The target is an endonuclease domain-containing protein from Gordonia, possibly a single domain of it, with this sequence: MSSGARSEAERITAKLLDGSGFTGWSANTPACGYVLDFAFEASKIAIEIDGMAFHSDAVAFQRDRTRQNDVVANGWTVLRFT

The starting design is an 83-residue minibinder: MSEKAKLLKDLKEGFKEMGEELTEVYKELIKEIEEEAEEEGSKEEAEERLEYLKASEKNYLESLENIIEQIDEILEELKEEEQ

In silico complex, binder last:
């Protein structure tokens, strides 16, 4: 259920990027030891789909912050769908 | 620098337009899922996807509004770095 919800949000986002005429992006792009949901590699802009999952667990919350900090430290600008 | 800022400005405008047309985009996606299910005979899986989509449109709209705010903050930061 939750994995299907994130997959649907990814489909919607891809459809909207295509429908608005954006080019130069790719889905599921490896970078910085992570896989970015959407990336404009030339400009180093990443779009991440958070999946709207609840994080009641401090370990999962810290992992998400570490991921974002690492990606930003490598020069990426991160936009998040929350 | 102006390349990133230009893309961010274009994304902001695109997300605004997406928010204005979101209901139509959801209708198109729902139709695609229904057509795939008819062709493949996977109606049970399609019903779960459709239920999620119909329940989630408002949340996605809020996410678009939020990402527009994120873009504005980043553009302000980029302007400060020029000074």
């Amino acid at each position: 259920m939750s994995s299907g919800a994130r997959s649907e949000a990814e489909r919607i986002t891809a459809k909207l990027l295509d429908g608005s005429g954006f080019t130069g992006w790719s889905a599921n792009t490896p970078a910085c030891g992570y896989v970015l949901d959407f990336a404009f590699e030339a400009s180093k802009i990443a779009i991440e789909i958070d999946g709207m999952a609840f994080h009641s667990d401090a370990v999962a919350f810290q992992r998400d912050r570490t991921r974002q900090n690492d990606v930003v430290a490598n020069g990426w600008t991160v936009l998040r769908f929350t | 620098m102006s390349e990133k800022a230009k893309l961010l400005k274009d994304l902001k405008e695109g997300f605004k337009e997406m928010g204005e047309e979101l209901t139509e985009v959801y209708k198109e996606l729902i139709k695609e899922i229904e057509e795939e299910a008819e062709e493949e005979g996977s109606k049970e899986e399609a019903e779960e996807r459709l239920e999620y989509l119909k329940a989630s449109e408002k949340n996605y709209l809020e996410s678009l509004e939020n990402i527009i705010e994120q873009i504005d903050e980043i553009l302000e930061e980029l302007k400060e770095e020029e000074q």

The site has a helical side, including target Ala5, Glu8, Ala9, Ile12, Thr13 and Leu16, and a largely hydrophobic strand surface, including Phe40, Ile45, Thr77, Leu79 and Phe81. Target Phe22 contributes from a loop. The binder covers this site with two helices. The first brings Leu7 and Leu11 against target Phe22 and Phe40, then continues past target Leu16 and Ile12. The second runs from target Glu8 and Ala5 across Phe81 to Thr77.

All structures and binding effects here are computed rather than measured, so they may be mistaken. Each candidate is compared with the parent sequence, meaning the best design up to that point.

## Candidate 1: Tyr26→Ala and Glu36→Leu

Tyr26→Ala with Glu36→Leu, both in the binder's first helix, is predicted to leave binding about the same. Alanine loses the tyrosine's contact with target Ile12, while position 36 stays off the interface. Binder Leu29 also leaves Ile12, but binder Met18 picks it up, which may compensate. The parent sequence is kept.

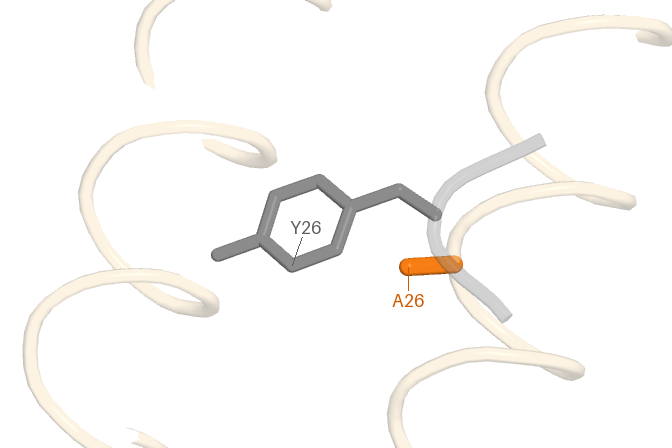
Tyr26→Ala, with the old side chain in gray and the new in orange; target residues, blue in these close-ups, are too distant to appear here. These views use one predicted model apiece and draw its polar contacts as dashes; some don't hold up in repeat predictions, and the text doesn't count them.

## Candidate 2: Ser63→Gly

Ser63→Gly, in the second helix, makes no appreciable difference to predicted binding. The serine rests against target Phe81, whereas glycine only grazes Phe81 and Thr82. A small polar side chain offers an aromatic ring little hydrophobic surface, so there is probably little to lose. The substitution is not adopted.

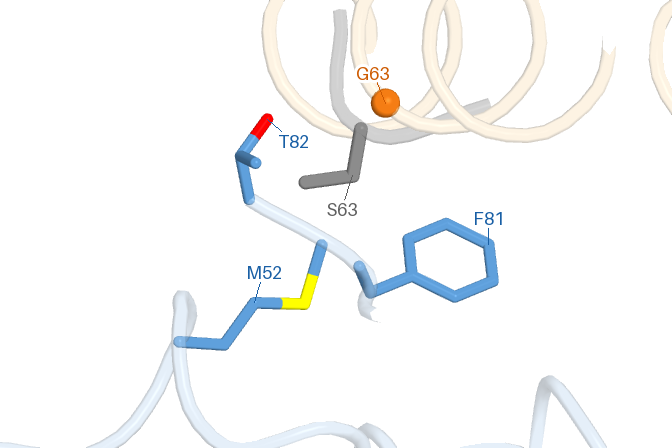
Ser63→Gly beside target Met52, Phe81 and Thr82.

## Candidate 3: Lys4→His and Glu36→Asp

With Lys4→His and Glu36→Asp, predicted binding holds steady. Near the binder's N-terminus, histidine retains the lysine's contact with target Ile45 and its hydrogen bond to target Thr77, but loses the bond to the backbone of target Ser43. That bond therefore seems dispensable. Binder Asp36 stays clear of the target, and neither substitution is kept.

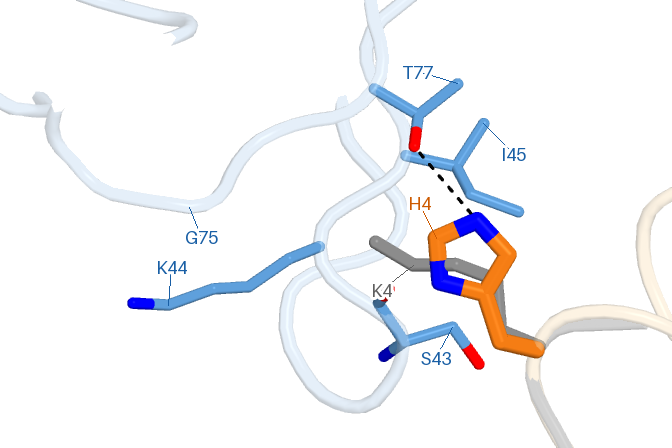
Lys4→His with target Ser43, Ile45 and Thr77.

## Candidate 4: Tyr26→Met and Glu36→Asp

Pairing Tyr26→Met with Glu36→Asp is predicted to have little effect on binding. Methionine, flexible and hydrophobic, takes over the contact with target Ile12, and binder position 36 again makes none. Together with the earlier alanine, this suggests that binder position 26 has no need of an aromatic ring. The parent sequence stands.

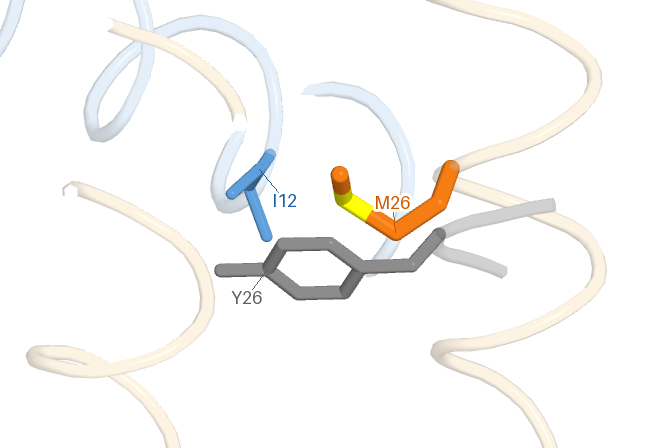
Tyr26→Met next to target Ile12.

## Candidate 5: Ile74→Thr

Ile74→Thr leaves predicted binding essentially unchanged. Late in the second helix, the isoleucine lies against target Thr77, while the smaller, more polar threonine only brushes target Thr77 and Leu79. This contact appears to be peripheral, since loosening it costs so little. Isoleucine stays.

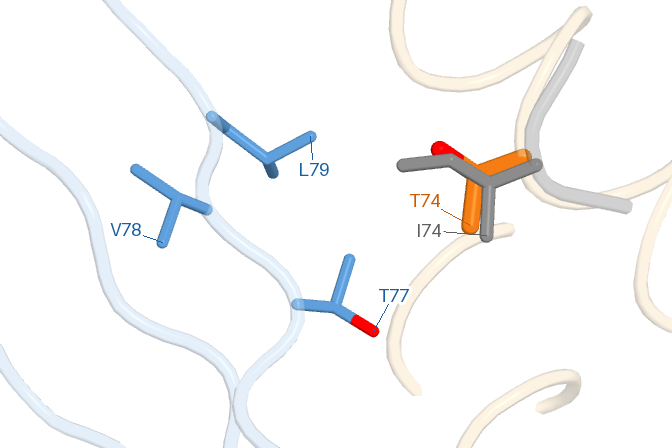
Ile74→Thr opposite target Thr77, Val78 and Leu79.

## Candidate 6: Leu8→Ile and Arg49→Gln

Leu8→Ile with Arg49→Gln is predicted to weaken binding. Isoleucine preserves the first helix's contact with target Ile45. In the second helix, glutamine gives up the arginine's salt bridge to target Glu8, though it also removes a positive charge near target Arg11. Binder Tyr26 and Leu29 come away from target Ile12 as well. The lost salt bridge is a plausible cause, but the effects of the two substitutions cannot be separated. Both are discarded.

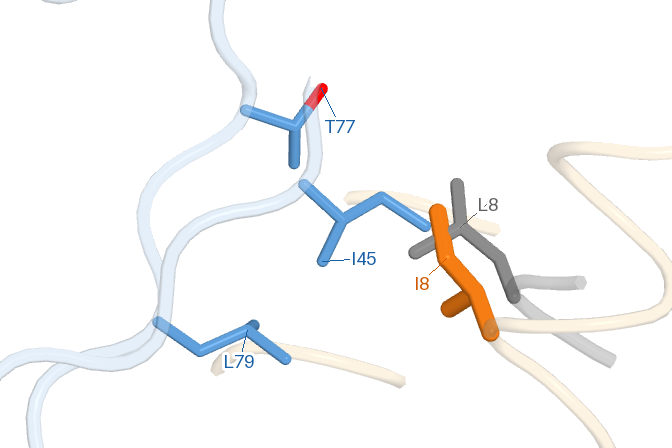
Leu8→Ile with target Ile45, Thr77 and Leu79.

## Candidate 7: Asn59→Tyr

Predicted binding is much the same after Asn59→Tyr. Neither side chain at this second-helix position makes a lasting contact with the target, so the added ring apparently has nothing to bury itself against. Asparagine is retained.

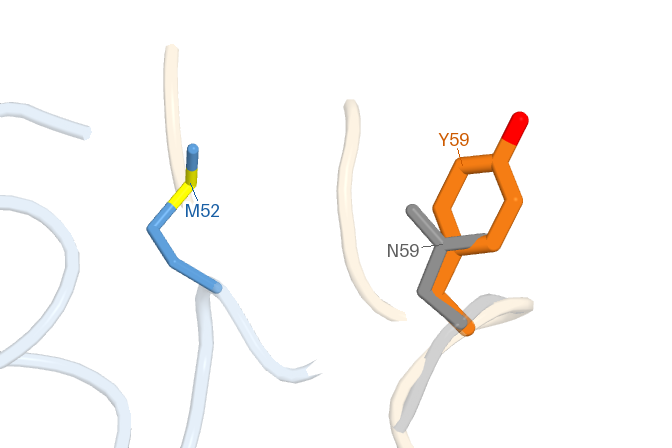
Asn59→Tyr near target Met52.

## Candidate 8: Leu11→Arg and Leu64→Ile

Together, Leu11→Arg and Leu64→Ile weaken predicted binding. Arginine still touches target Phe22 and Phe40 and reaches Ile45 too, but it brings a charge into a hydrophobic patch, where shedding water is costly. Binder Leu7 loses target Phe22, and binder Lys4 loses target Ile45. Since binder Ile64 keeps the contact with target Phe81, the arginine is the likelier cause, although it is not tested alone. The pair is dropped.

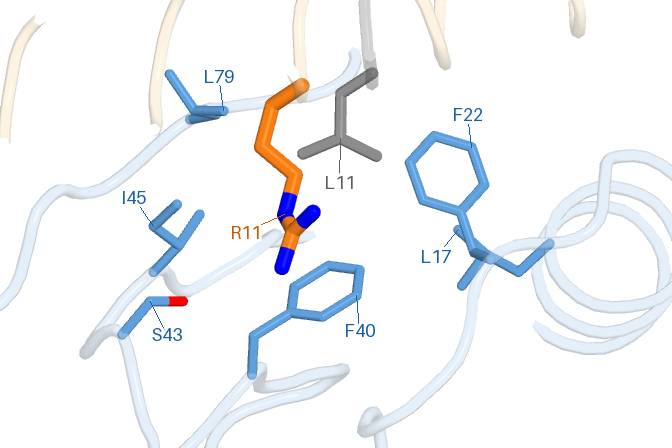
Leu11→Arg among target Phe22, Phe40 and Ile45.

## Candidate 9: Leu11→Tyr and Arg49→Tyr

The combination of Leu11→Tyr and Arg49→Tyr is predicted to weaken binding. Binder Tyr11 keeps target Phe22 and Phe40, adds Ile45 and hydrogen-bonds to Ser43. Yet binder Leu7 and Lys4 lose the same contacts as they do with arginine, suggesting that a larger residue displaces its neighbors. Binder Tyr49 replaces the salt bridge to target Glu8 with a hydrogen bond. Either substitution could be responsible, and neither goes forward.

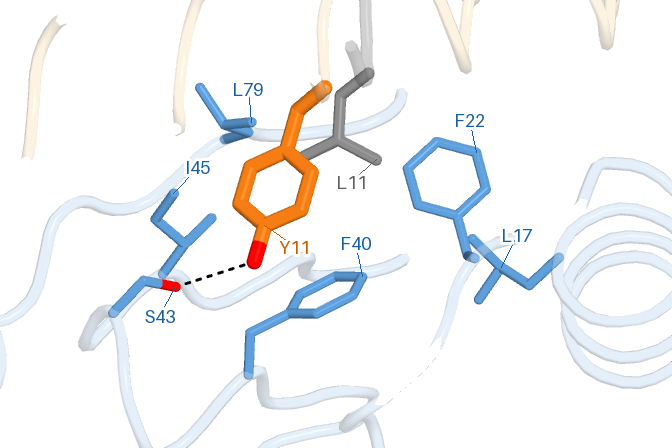
Leu11→Tyr with target Phe22, Phe40, Ser43 and Ile45.

## Candidate 10: Phe15→Val and Ile74→Trp

Phe15→Val with Ile74→Trp has no clear effect on predicted binding. In the first helix, valine falls short of target Phe81, which the phenylalanine reaches. In the second, tryptophan keeps target Thr77, extends to Val72 and hydrogen-bonds to the backbone of Val78. A loss and a gain may cancel, or both may be minor. The parent sequence carries on.

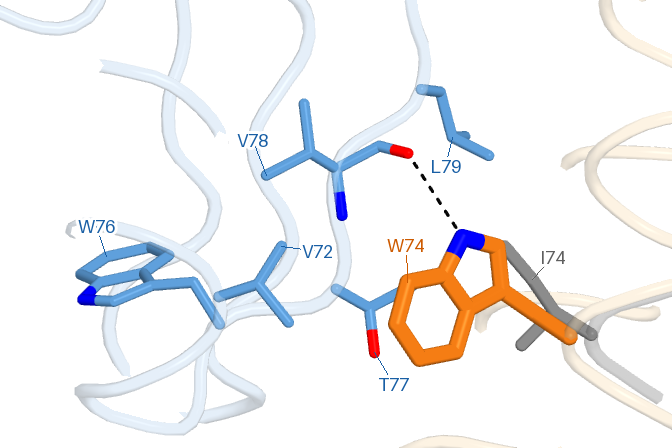
Ile74→Trp against target Val72, Thr77 and Val78.

## Candidate 11: Glu39→Lys and Ser63→Gly

Glu39→Lys and Ser63→Gly are predicted to neither strengthen nor weaken binding appreciably. The charge reversal falls in a part of the first helix that does not engage the target. Binder Gly63 again has only glancing contact with target Phe81 and Thr82, and the result matches that of glycine alone. Neither is taken up here.

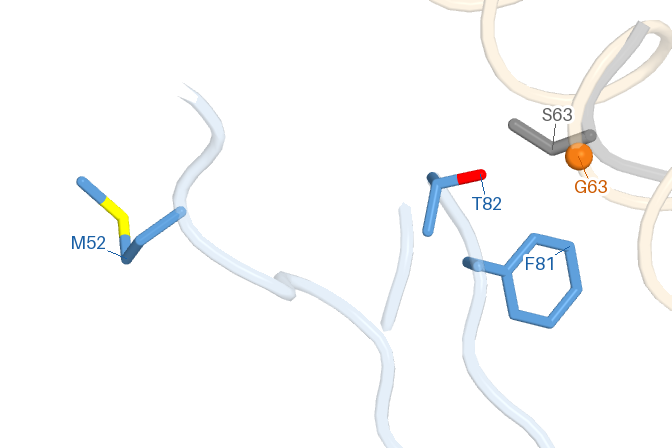
Ser63→Gly near target Met52, Phe81 and Thr82.

## Candidate 12: Asp10→Gly

Asp10→Gly is predicted to weaken binding. The aspartate lies against target Phe22, which glycine scarcely reaches. Glycine also makes a helix more flexible, which may matter beside binder Leu7 and Leu11. Farther along, binder Val25, Leu29 and Glu32 lose their target contacts, but the same losses are tolerated in candidate 1, so the local change is the more persuasive explanation. Aspartate remains.

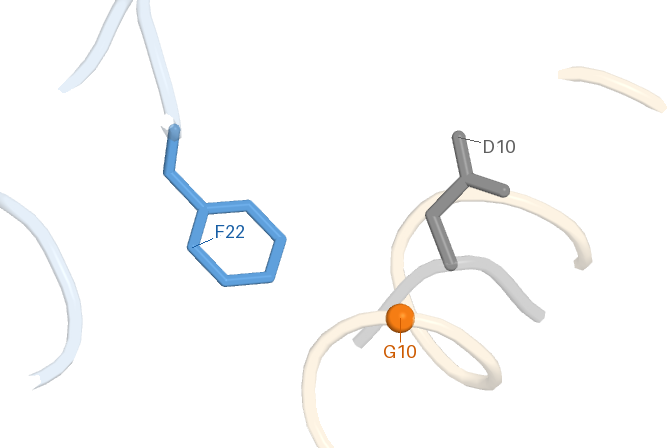
Asp10→Gly beside target Phe22.

## Candidate 13: Leu64→Met

Leu64→Met keeps predicted binding level with the parent sequence. Both side chains reach from the second helix to target Phe81, and their similar size and hydrophobicity probably make them interchangeable there. Leucine is kept.

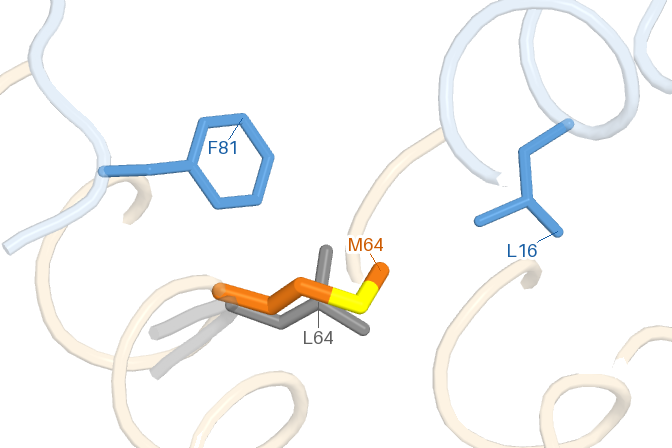
Leu64→Met with target Leu16 and Phe81.

## Candidate 14: Tyr60→Leu and Ser63→Gly

Tyr60→Leu with Ser63→Gly is predicted to strengthen binding greatly. The tyrosine touches target Ile12, Leu16 and Phe81 and hydrogen-bonds to Thr13. Leucine instead meets target Glu8, Ala9 and Phe81, while binder Gly63 only skims target Phe81 and Thr82. The binder settles into a different position, with its Phe15 moving from target Phe81 to Leu16, its Met18 gaining target Ile12, and its Ile67 gaining target Arg80.

The bulky tyrosine may have been preventing a better overall fit, at a cost its hydrogen bond could not repay. Glycine alone changes little, which points toward the leucine, but leucine is never tested alone and may need the room that glycine leaves. Both substitutions enter the new parent sequence.

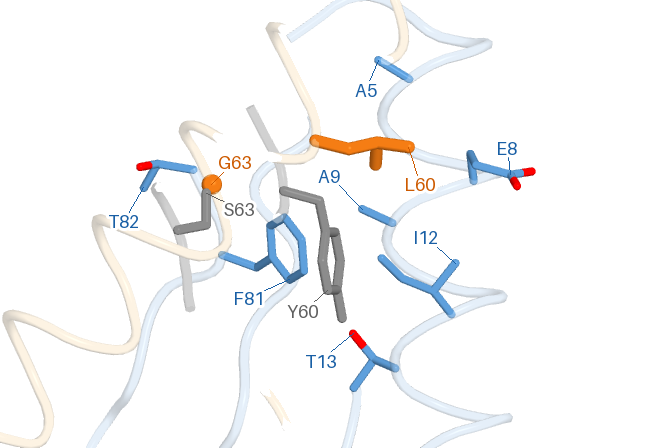
Tyr60→Leu and Ser63→Gly with target Glu8, Ala9, Ile12, Thr13, Phe81 and Thr82.

## Candidate 15: Ser56→Val

Ser56→Val is predicted to strengthen binding. One helical turn from binder Leu60, the serine has no persistent target contact, whereas valine sits against target Ala5. Binder Asn59 now reaches Ala5 too. A compact hydrophobic side chain suits an alanine's methyl group, and it probably extends the nonpolar contact that Leu60 makes along this target helix. Val56 joins the parent sequence.

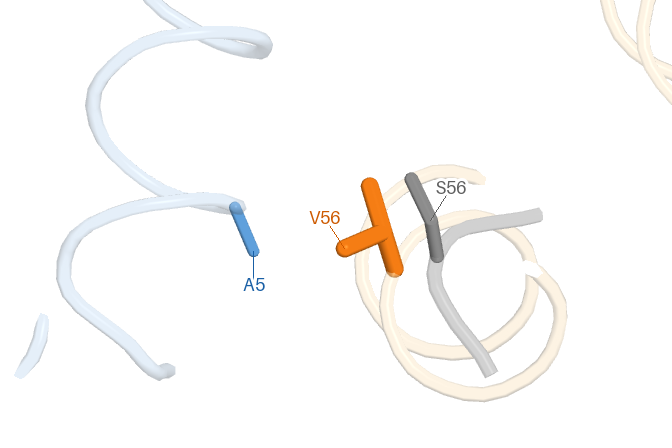
Ser56→Val facing target Ala5.

## Candidate 16: Gly19→Ile and Glu35→Arg

Adding Gly19→Ile and Glu35→Arg leaves predicted binding about where it is. Neither first-helix position engages the target before or after substitution. Binder Leu22 gains a contact with target Ile12, evidently without much benefit. The pair is not carried forward.

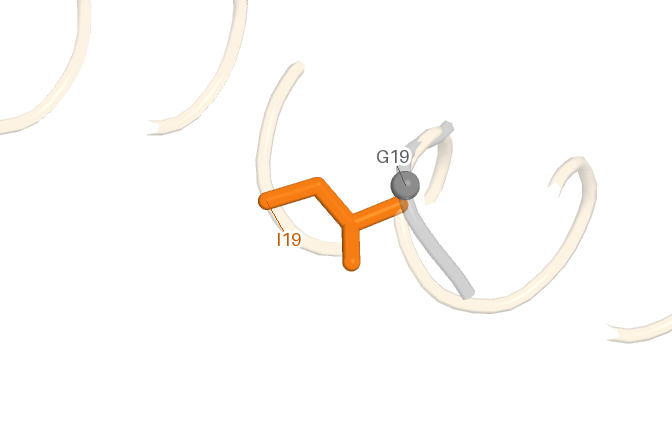
Gly19→Ile, with no target residue near enough to be drawn.

## Candidate 17: Asp10→His and Phe15→Tyr

Asp10→His with Phe15→Tyr produces no notable change in predicted binding. Histidine maintains the contact with target Phe22, unlike glycine, and hydrogen-bonds to the backbone of target Ser20. Tyrosine keeps target Leu16, reaches Phe81 and hydrogen-bonds to Thr13. New hydrogen bonds replace bonds to water, which may be why the richer contacts bring no net gain. The parent sequence is unchanged.

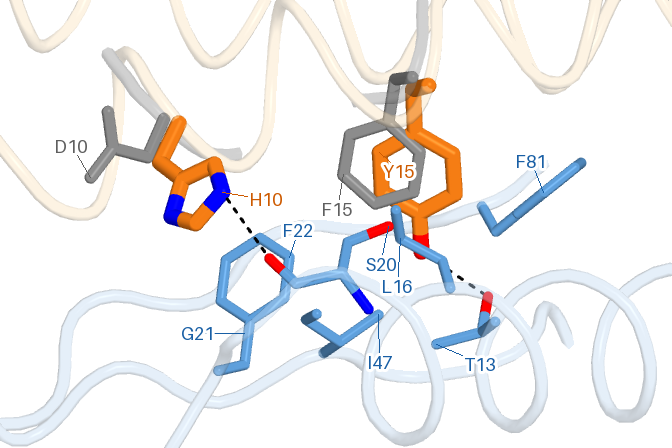
Phe15→Tyr and Asp10→His with target Thr13, Leu16, Ser20, Phe22 and Phe81.

## Candidate 18: Phe15→Met and Ile67→Leu

Predicted binding stays about level with Phe15→Met and Ile67→Leu. Methionine preserves the contact with target Leu16, and leucine keeps target Leu79 and Arg80 while adding Phe81. Both exchanges conserve hydrophobic character, which seems to count for more here than exact shape. Binder Glu21 also forms a salt bridge with target Lys15, to no evident advantage. Neither substitution is adopted.

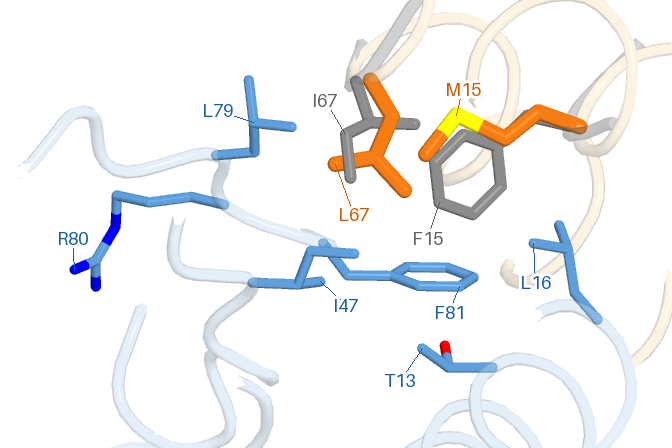
Ile67→Leu and Phe15→Met with target Leu16, Leu79, Arg80 and Phe81.

## Candidate 19: Leu11→Ile and Met18→Pro

Leu11→Ile with Met18→Pro is predicted to weaken binding severely. Isoleucine still meets target Phe22 and Phe40, but proline retains only target Leu16, losing the methionine's contact with Ile12. The binder moves on the target, and its Asn59 leaves target Ala5. Proline lacks the backbone hydrogen that a helix needs, so distortion of the first helix is a likely cause. The isoleucine may contribute too, since every candidate that replaces binder Leu11 fares worse. Both substitutions are set aside.

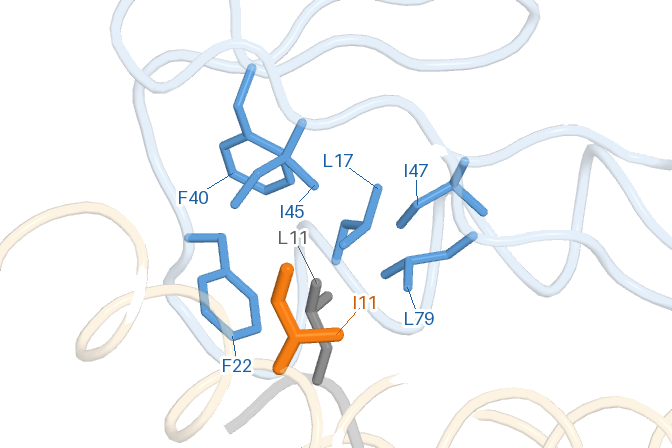
Leu11→Ile among target Phe22, Phe40 and Ile45.

## The resulting design

The best design is candidate 15, which carries Ser56→Val, Tyr60→Leu and Ser63→Gly: MSEKAKLLKDLKEGFKEMGEELTEVYKELIKEIEEEAEEEGSKEEAEERLEYLKAVEKNLLEGLENIIEQIDEILEELKEEEQ

It is predicted to bind far more strongly than the starting design, and its interface is modelled with confidence.

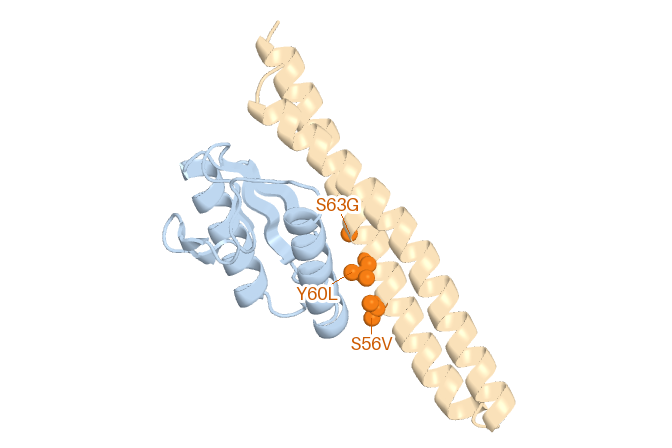
The final complex, with the target in pale blue, the binder in pale orange and the side chains that differ from the start as orange spheres.

## What this target wants from a binder

Against the target's helix, the predictions favor compact hydrophobic side chains: valine at binder position 56 over target Ala5, and leucine at 60 over target Glu8 and Ala9, accompanied by glycine at 63. The rest of the second helix covers the strand surface, with binder Leu64 on target Phe81, Ile67 and Ile71 on target Leu79, and Gln70 hydrogen-bonded to the backbone of target Arg80. Similar hydrophobic residues appear acceptable at binder positions 64 and 67, and position 74 is permissive.

On the first helix, the predictions favor keeping the leucines at 7, 8 and 11 against the patch formed by target Phe22, Phe40 and Ile45. Binder position 10 seems to need a side chain that reaches target Phe22, while hydrophobic residues at 15 and 18 cover target Leu16 and Ile12.

The predictions argue against glycine at binder position 10 and, from paired substitutions only, against proline at 18 and charged or bulky residues at 11. Replacing binder Arg49 also accompanies weaker predicted binding in the starting arrangement, although it makes no steady contact in the final one. Extra hydrogen bonds and changes away from the interface offer little here; the predicted gains appear to come from a closer fit of nonpolar surfaces.